Designing a minibinder against a YbaK-type bacterial domain

A strongly basic protein surface invites an acidic partner, but charge alone seldom fills a binding site. The target here, the YbaK/aminoacyl-tRNA synthetase-associated domain-containing protein from Bacteria, presents many arginines and lysines, and between them lie nonpolar patches that offer nothing to a carboxylate. A binder must answer both. Every structure and every ranking described below was computed; nothing was measured, so real binding remains unknown.

Target sequence: MNILQTKITQLFDENGVSYRLLPHTEPVFTVETAAAQRGVVKEEMVKSILMREKGGQKRYVMACVLGHTRLDHRAVRASLPENWKRLTFSRGEEITNITGYVQGAVAPLCLPDNVPVIFDEAIATCTNVNISSGDPMAGIELKPADLIRLANATLAPIVET

Starting minibinder, 80 residues: SNFKFTEKDRKEIIETLQKLIKEEGLEINPENPEDLKKLKKLVEEYVSKVEKDEEEPEPYTVEDIVDMVLDRLIDDEKLQ

In silico complex, binder last:
């Protein structure tokens, strides 16, 4: 039996969350290839973007937007306390060092307590959403209410108009 | 760079540079220092032609614009 077990599936099983594994035939690194491999559309996919302050305390925030949309850096900053400085995307090894996920498999779950999670408001209105499973070989489909709850996410309008 | 840009300038510059990068078939790897040098030169060359206008309370530097272009390229295509 080829059942995938990750810290995310363990979290879901422990909390009684209904989910569906979306297997890949190969690791995915783009929105387009992930959608094709998972058999979903970009409008259902959640992009998980670890951002970092450009100075100051160099804090991190996880910002999530739907796959067909563009993140608004200023909107993310505006949803945080006023003392946060300008944000940029995290790159390289810091993504794994902060999140514990391998590249291409970042998800907005099981993050350090000091990393706030902000979801674009549109995520809450989807029927289903999907994220990485934490393993490059599968995504996970679930209800947005369960994802928001388990991520302890704040909702805000963080996409470009 | 010594130039400071408004929010209006920032949006126009980012969109124009993203279009130029696409039209020239440039592949910018954010973790490749040579690609970052290419992008910085492109940003500097383009912004030297932009007329500066209004004061912005927190104006953008050339480095800020480079970071935002890279972030846009990643956001449009990649998953972390």
């Amino acid at each position: 039996m080829n059942i995938l077990q990750t810290k995310i599936t363990q979290l879901f099983d422990e909390n009684g969350v209904s989910y569906r594994l979306l297997p890949h035939t190969e690791p995915v690194f783009t929105v387009e290839t992930a959608a094709a491999q998972r058999g979903v559309v970009k409008e259902e996919m959640v992009k998980s973007i670890l951002m970092r302050e450009k100075g100051g305390q160099k804090r991190y925030v996880m910002a999530c937007v739907l796959g067909h949309t563009r993140l608004d850096h200023r909107a993310v900053r505006a949803s945080l306390p006023e003392n946060w400085k300008r944000l940029t995307f995290s790159r390289g090894e810091e993504i794994t060092n902060i999140t514990g996920y391998v590249q291409g498999a970042v998800a907005p779950l099981c993050l350090p307590d000091n990393v706030p999670v902000i979801f674009d408001e549109a995520i809450a209105t989807c029927t289903n959403v999907n994220i990485s499973s934490g393993d490059p070989m599968a995504g996970i489909e679930l209800k947005p209410a369960d994802l928001i709850r388990l991520a302890n996410a704040t909702l805000a309008p963080i996409v470009e108009t | 760079s010594n130039f400071k840009f408004t929010e209006k300038d920032r949006k126009e510059i980012i969109e124009t540079l993203q279009k130029l990068i696409k039209e020239e078939g440039l592949e910018i790897n954010p973790e490749n220092p040579e690609d970052l040098k290419k992008l910085k030169k492109l940003v500097e060359e383009y912004v030297s032609k932009v007329e500066k206008d209004e004061e912005e309370p927190e104006p953008y530097t050339v480095e800020d614009i480079v970071d935002m272009v890279l972030d846009r390229l990643i956001d449009d295509e990649k998953l972390q």

The starting design meets the site mainly through its third helix and the loops on either side. Binder residues Asp64, Asp67, Asp71, Asp75 and Asp76 form salt bridges with target residues including Lys47, Lys54, Arg70, Arg86 and Arg91. Binder Ile74 rests on target Phe89, and binder Gln80, at the chain's end, sits among target Ile49, Leu50, Ile95 and Val106. This design is the first running best.

The first variant combined K8E in helix 1, I28L in a loop and K40E in helix 2. None of the three original residues had a steady contact with the target. The variant ranked about the same, and the starting design stayed the running best. The new side chains made no steady contact either, which probably explains the small effect. Binder Glu77 lost its contact with target Thr30.

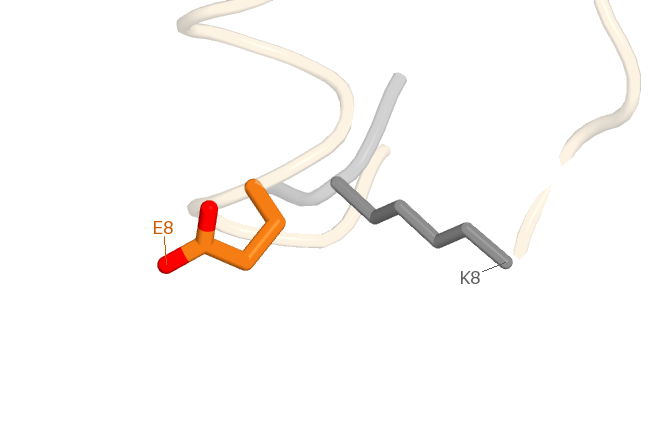
K8E in close-up, with the old side chain gray, the new one orange and target residues blue, although none is close enough to be drawn. The close-ups each come from a single predicted structure, whose polar contacts are dashed; some don't hold up in repeat predictions, and the text doesn't count them.

The next variant carried E56R, Y60W and D71Y. Glu56 had only grazed target Arg74, and Tyr60 had lain against Arg86. Asp71 had done far more, with a salt bridge to Arg91 and hydrogen bonds to His73, Thr88 and the backbone of Phe89. The variant ranked worse and was set aside. Tyr71 now touched Ile49, Leu71 and Phe89, Trp60 moved to Arg74, and Arg56 found no steady partner. Two of the substitutions removed negative charge from a basic surface, a likely reason for the loss, though the three were not separated.

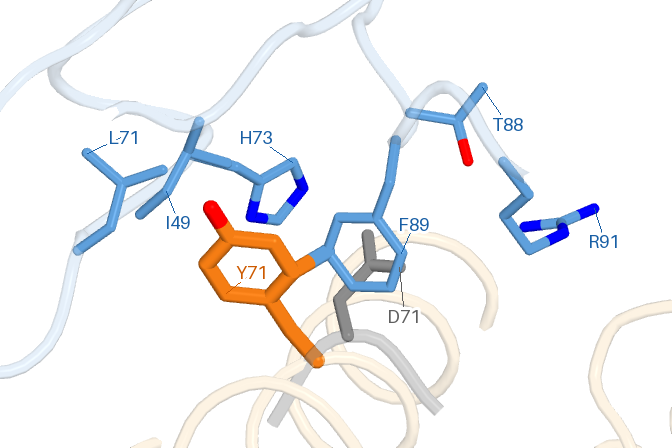
D71Y in close-up, with target residues Ile49, Leu71, His73, Thr88, Phe89 and Arg91.

K78V was then tried alone on the starting design. Lys78, in the loop after helix 3, had brushed target Phe29, Thr30, Val31 and Lys47. Predicted binding was essentially unchanged, so the substitution was not carried forward. Val78 still brushed the first three residues but no longer Lys47. Contacts this light probably carry little weight.

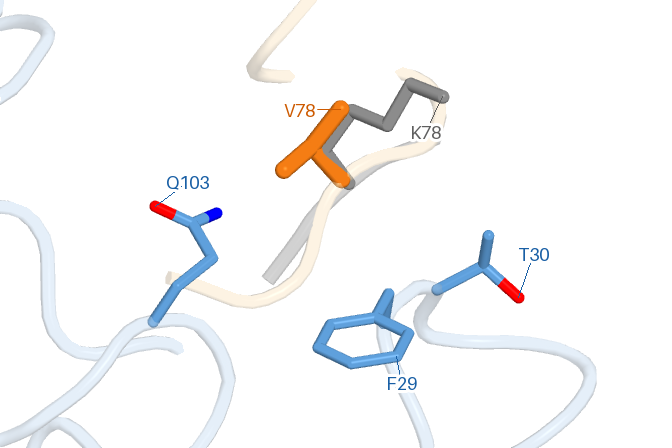
K78V in close-up, with target residues Phe29, Thr30 and Gln103.

K8E returned as a single substitution, replacing a helix 1 lysine without a steady target contact. It drew level with the running best and did not displace it. Glu8 also lacked a steady contact. Nearby, binder Glu15 gained a salt bridge with target Arg70, while Glu7 came close to the like-charged Asp72 of the target; these effects may offset each other.

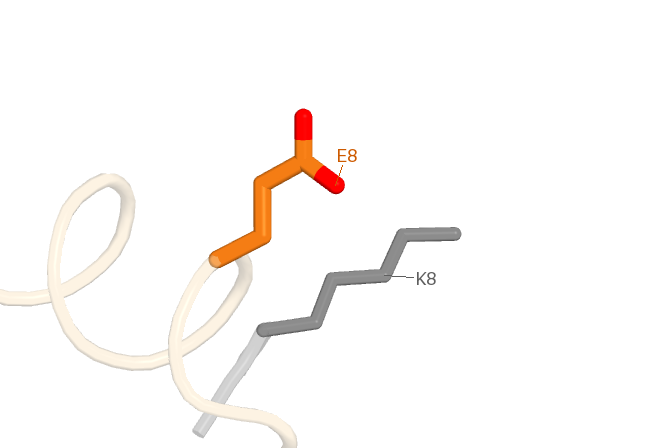
K8E alone in close-up, with no target residue close enough to be drawn.

D64Q, I74G and Q80I came together in the following variant. Asp64 had bridged target Lys54 and Arg86, and Ile74 had rested on Phe89. Gln80 had combined nonpolar contacts with hydrogen bonds to the backbone of Leu50, Ser90 and Gly104. This variant ranked far worse, and the starting design was kept. The predicted placement was too uncertain for its new contacts to be read. Losing a charge at 64 and a nonpolar side chain at 74 may both have hurt, but no single substitution can be blamed.

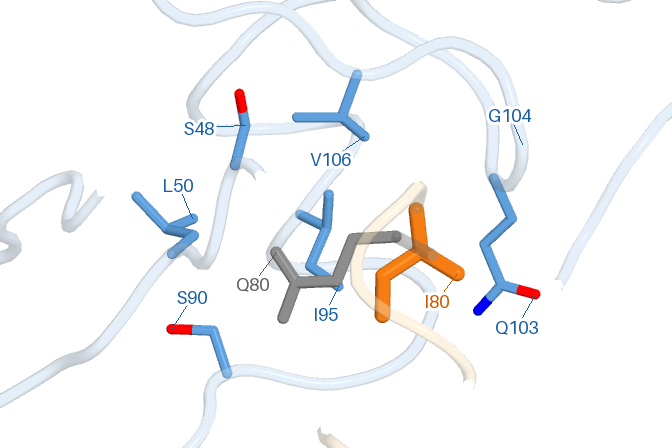
Q80I in close-up, with target residues Ser48, Leu50, Ser90, Ile95, Gln103, Gly104 and Val106.

Another triple variant held R72K, L79G and Q80E. Arg72 had paired with target Glu160 while lying against like-charged Arg70. Leu79 had covered Thr30, Val31 and Lys47, and Gln80 had occupied the pocket described above. The variant underperformed in silico and was dropped. Lys72 lost the Glu160 salt bridge, and Gly79 and Glu80 kept only glancing contacts. A charged side chain probably suits the nonpolar surroundings of residue 80 poorly, although the shares of the three substitutions are unknown.

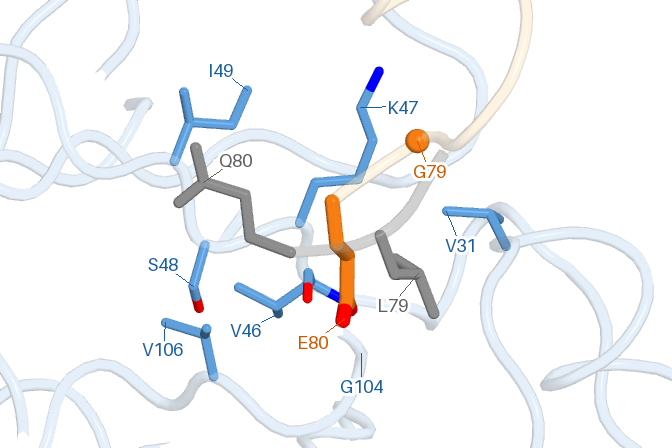
Q80E and L79G in close-up, with target residues Val31, Val46, Lys47, Ser48, Ile49, Gly104 and Val106.

K40E, in helix 2, replaced a lysine with no steady contact to the target. The ranking hardly moved, and the running best stood. Glu40 was equally detached, so its charge was probably too remote to matter much.

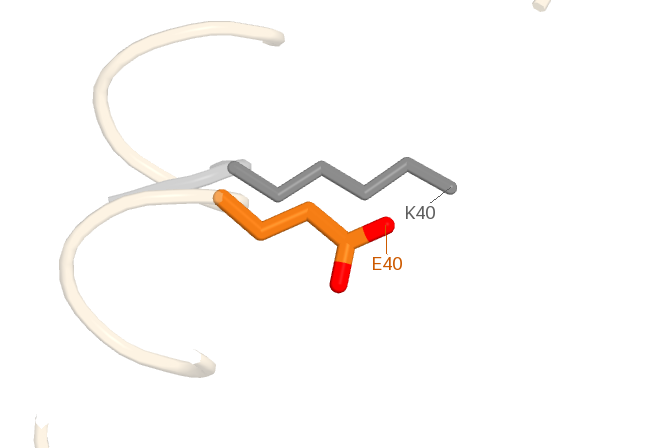
K40E in close-up, with no target residue close enough to be drawn.

K78T tested a small polar side chain where Lys78 had skimmed target Phe29, Thr30, Val31 and Lys47. It came out level with the starting design, which was retained. Thr78 still skimmed all but Lys47. As with valine, the change in polarity appears to have had little effect.

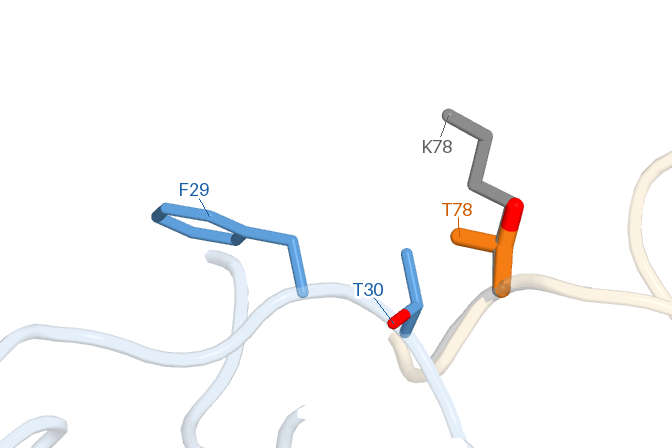
K78T in close-up, with target residues Phe29 and Thr30.

E77A shortened a side chain at the end of helix 3. Glu77 had touched target Thr30, and its backbone had bonded to that of Val31. No clear predicted gain or loss followed, and the substitution was not kept. Ala77 lightly touched Phe29, Thr30 and Val31 without the backbone bond. Binder Lys11 gained contact with oppositely charged Glu160, which may have helped to compensate.

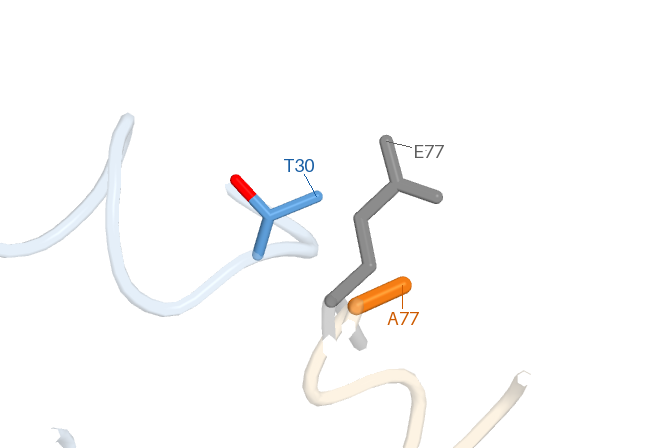
E77A in close-up, with target residue Thr30.

E31S, P59D and R72Q were combined next. The side chain of Glu31 had bonded to the backbone of target Gly92, the backbone of Pro59 to Arg86, and Arg72 had bridged Glu160 beside Arg70. The variant matched the running best without replacing it. Ser31 lost its contact, Asp59 kept the backbone bond, and Gln72 still lay against Arg70. Neutral glutamine gives up both the attraction to Glu160 and the repulsion from Arg70, which may roughly cancel.

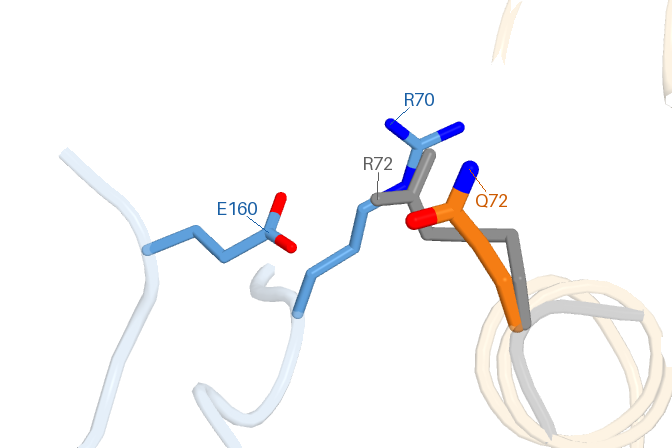
R72Q in close-up, with target residues Arg70 and Glu160.

The next combination was L70W, D75N and K78N. Leu70 had rested on target Arg91, Asp75 had held Lys47 by a salt bridge while touching Phe89, and Lys78 had made only light contacts. The ranking was about the same, so the starting design remained in place. The binder shifted on the target. Trp70 stayed on Arg91, and Asn75 lost Lys47 but touched Arg70 and Phe89. Asn78 gained hydrogen bonds to Glu32, Lys47 and the backbone of Gly67. These new polar contacts may have offset the lost salt bridge.

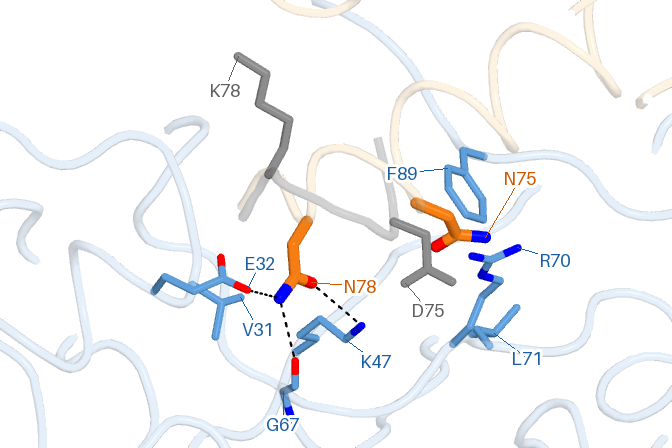
D75N and K78N in close-up, with target residues Val31, Glu32, Lys47, Gly67, Arg70, Leu71 and Phe89.

K38E reversed another helix 2 charge, at a lysine with no steady target contact. Predicted binding stayed level, and the substitution was not adopted. Glu38 made no steady contact, consistent with a position away from the interface.

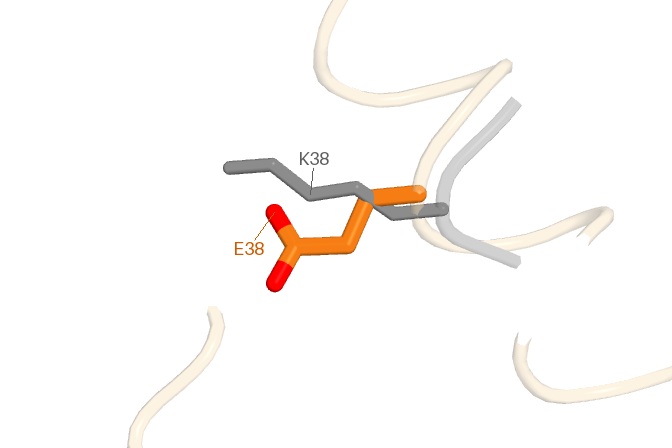
K38E in close-up, with no target residue close enough to be drawn.

Y60Q, R72K and E77M formed another triple variant. Tyr60 had lain against target Arg86, Arg72 had paired with Glu160, and Glu77 had touched Thr30 and bonded to Val31 through its backbone. The predicted loss was large, and the running best was unchanged. With no reliable placement, the new contacts cannot be described. Losing the aromatic ring at 60 may have contributed, but the substitutions were not isolated.

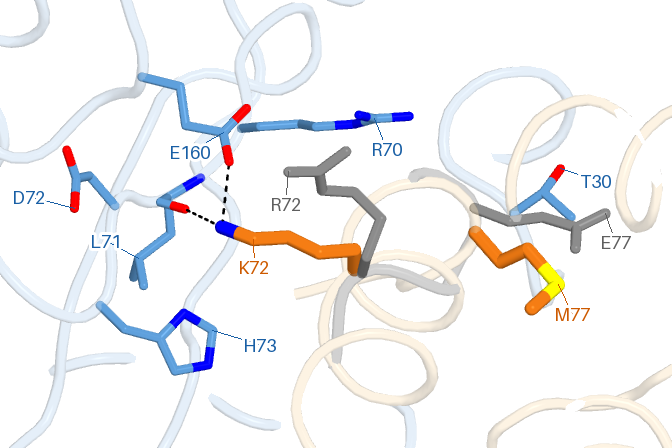
R72K and E77M in close-up, with target residues Thr30, Arg70, Leu71, Asp72, His73 and Glu160.

Y46F, E77L and K78V were then made together. Tyr46, in helix 2, had no steady target contact; Glu77 had met Thr30 and Val31, and Lys78 had grazed its neighbors. This variant ranks better than the starting design, and all three substitutions were carried forward in a new running best. Leu77 kept the backbone bond to Val31, Val78 kept its light contacts, and binder Lys11 reached target Glu160. The contacts do not explain the gain. K78V had been neutral alone, so Y46F, E77L or the combination may be responsible.

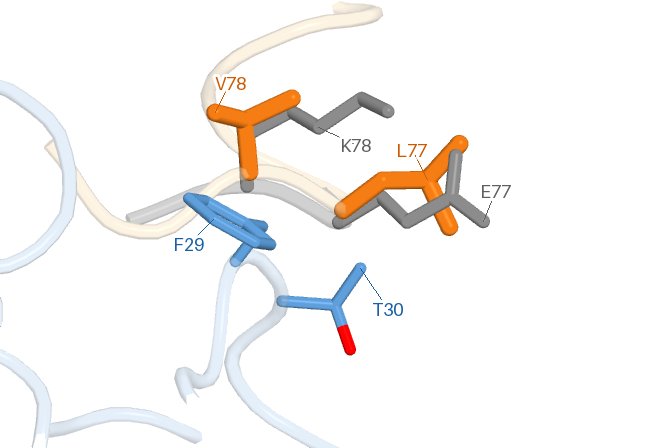
E77L and K78V in close-up, with target residues Phe29 and Thr30.

On this new background came K19E, G25P and L77E, the last restoring the original glutamate. Lys19 in helix 1 and Gly25 in the following loop had no steady target contact, while Leu77 held Val31 through its backbone. The variant was predicted to weaken binding and was rejected. Glu77 kept the backbone bond, but binder Arg10 and Lys11 lost their contacts with target Arg74 and Glu160. Restoring a charge at 77 may have undone part of the earlier gain, though K19E and G25P cloud that reading.

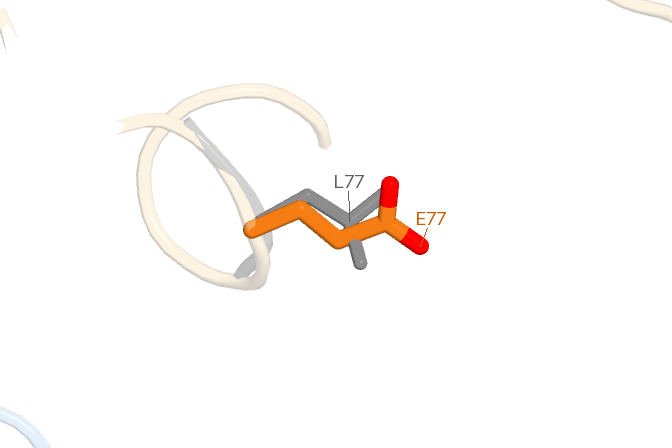
L77E in close-up, with no target residue close enough to be drawn.

E23G changed a helix 1 residue that had no steady contact with the target. It ranked worse, leaving the running best as it was. Gly23 touched nothing steadily, and the contacts of Arg10 and Lys11 were again lost. Glycine makes a helix more flexible, so the likely harm is to the binder's own shape.

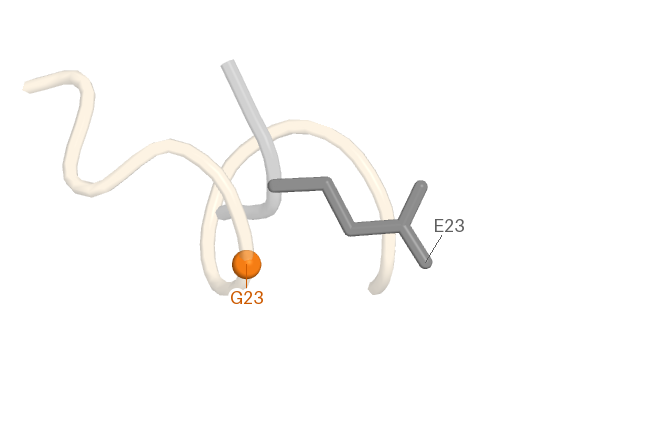
E23G in close-up, with the old binder laid onto the new pose and no target residue close enough to be drawn.

G25P was next made alone on the running best, at a loop glycine with no steady target contact. It outperforms that design in silico by a wide margin, and proline 25 was carried forward. Pro25 itself touched nothing steadily. Elsewhere, binder Asp53 and Glu56 gained salt bridges with target Arg74, and Glu56 also reached Arg77, while Glu7 lost its bridge to Arg74. Proline restricts the backbone, which may have favored this arrangement, but the contacts cannot prove it.

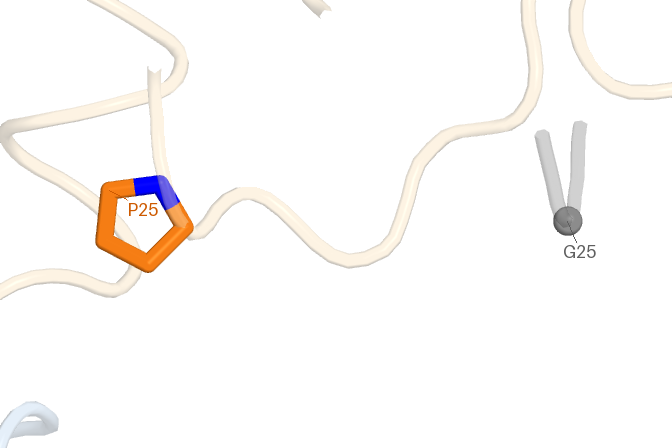
G25P in close-up, with the old binder laid onto the new pose and no target residue close enough to be drawn.

The overall best is therefore the starting design with G25P, Y46F, E77L and K78V, and it ranks far better than the start.

Final minibinder: SNFKFTEKDRKEIIETLQKLIKEEPLEINPENPEDLKKLKKLVEEFVSKVEKDEEEPEPYTVEDIVDMVLDRLIDDLVLQ

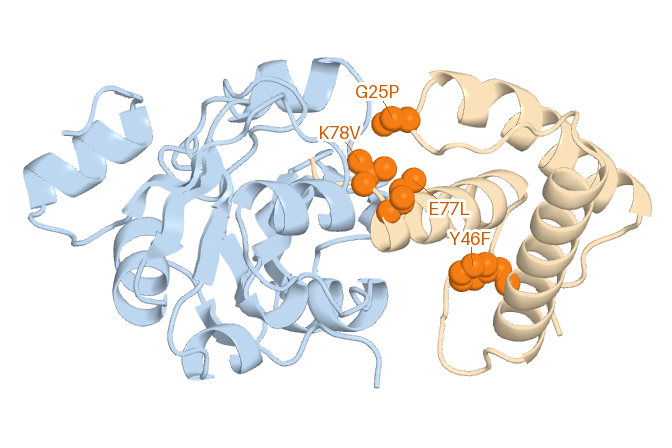
The whole final complex, with the target pale blue, the binder pale orange and the side chains that differ from the start shown as orange spheres.

The predictions favor a binder that sets acidic side chains against this target's basic patches. Asp64, Asp67, Asp71, Asp75 and Asp76 carry much of the modelled interface, joined in the final design by Asp53 and Glu56. Variants that lost the charge at 64 or 71 fell, but always alongside other substitutions, and D75N was tolerated in a combination that shifted the binder. Residue 74 is best kept nonpolar to cover Phe89, and residue 70 can be leucine or tryptophan against Arg91. Gln80 suits a pocket that is both nonpolar and rich in backbone partners; isoleucine and glutamate appeared there only in failing combinations. Arginine at 72 can pair with Glu160, and glutamine was tolerated, whereas lysine occurred only in variants that lost ground. At 77, leucine belongs to the best design, but its own share is unproven. Charge reversals at 8, 38 and 40, far from steady contacts, changed little. Distance from the target does not make a position unimportant, however: glycine at 23 is best avoided, and proline at 25 is favored on the improved background, though it did not rescue the variant that also carried K19E and L77E.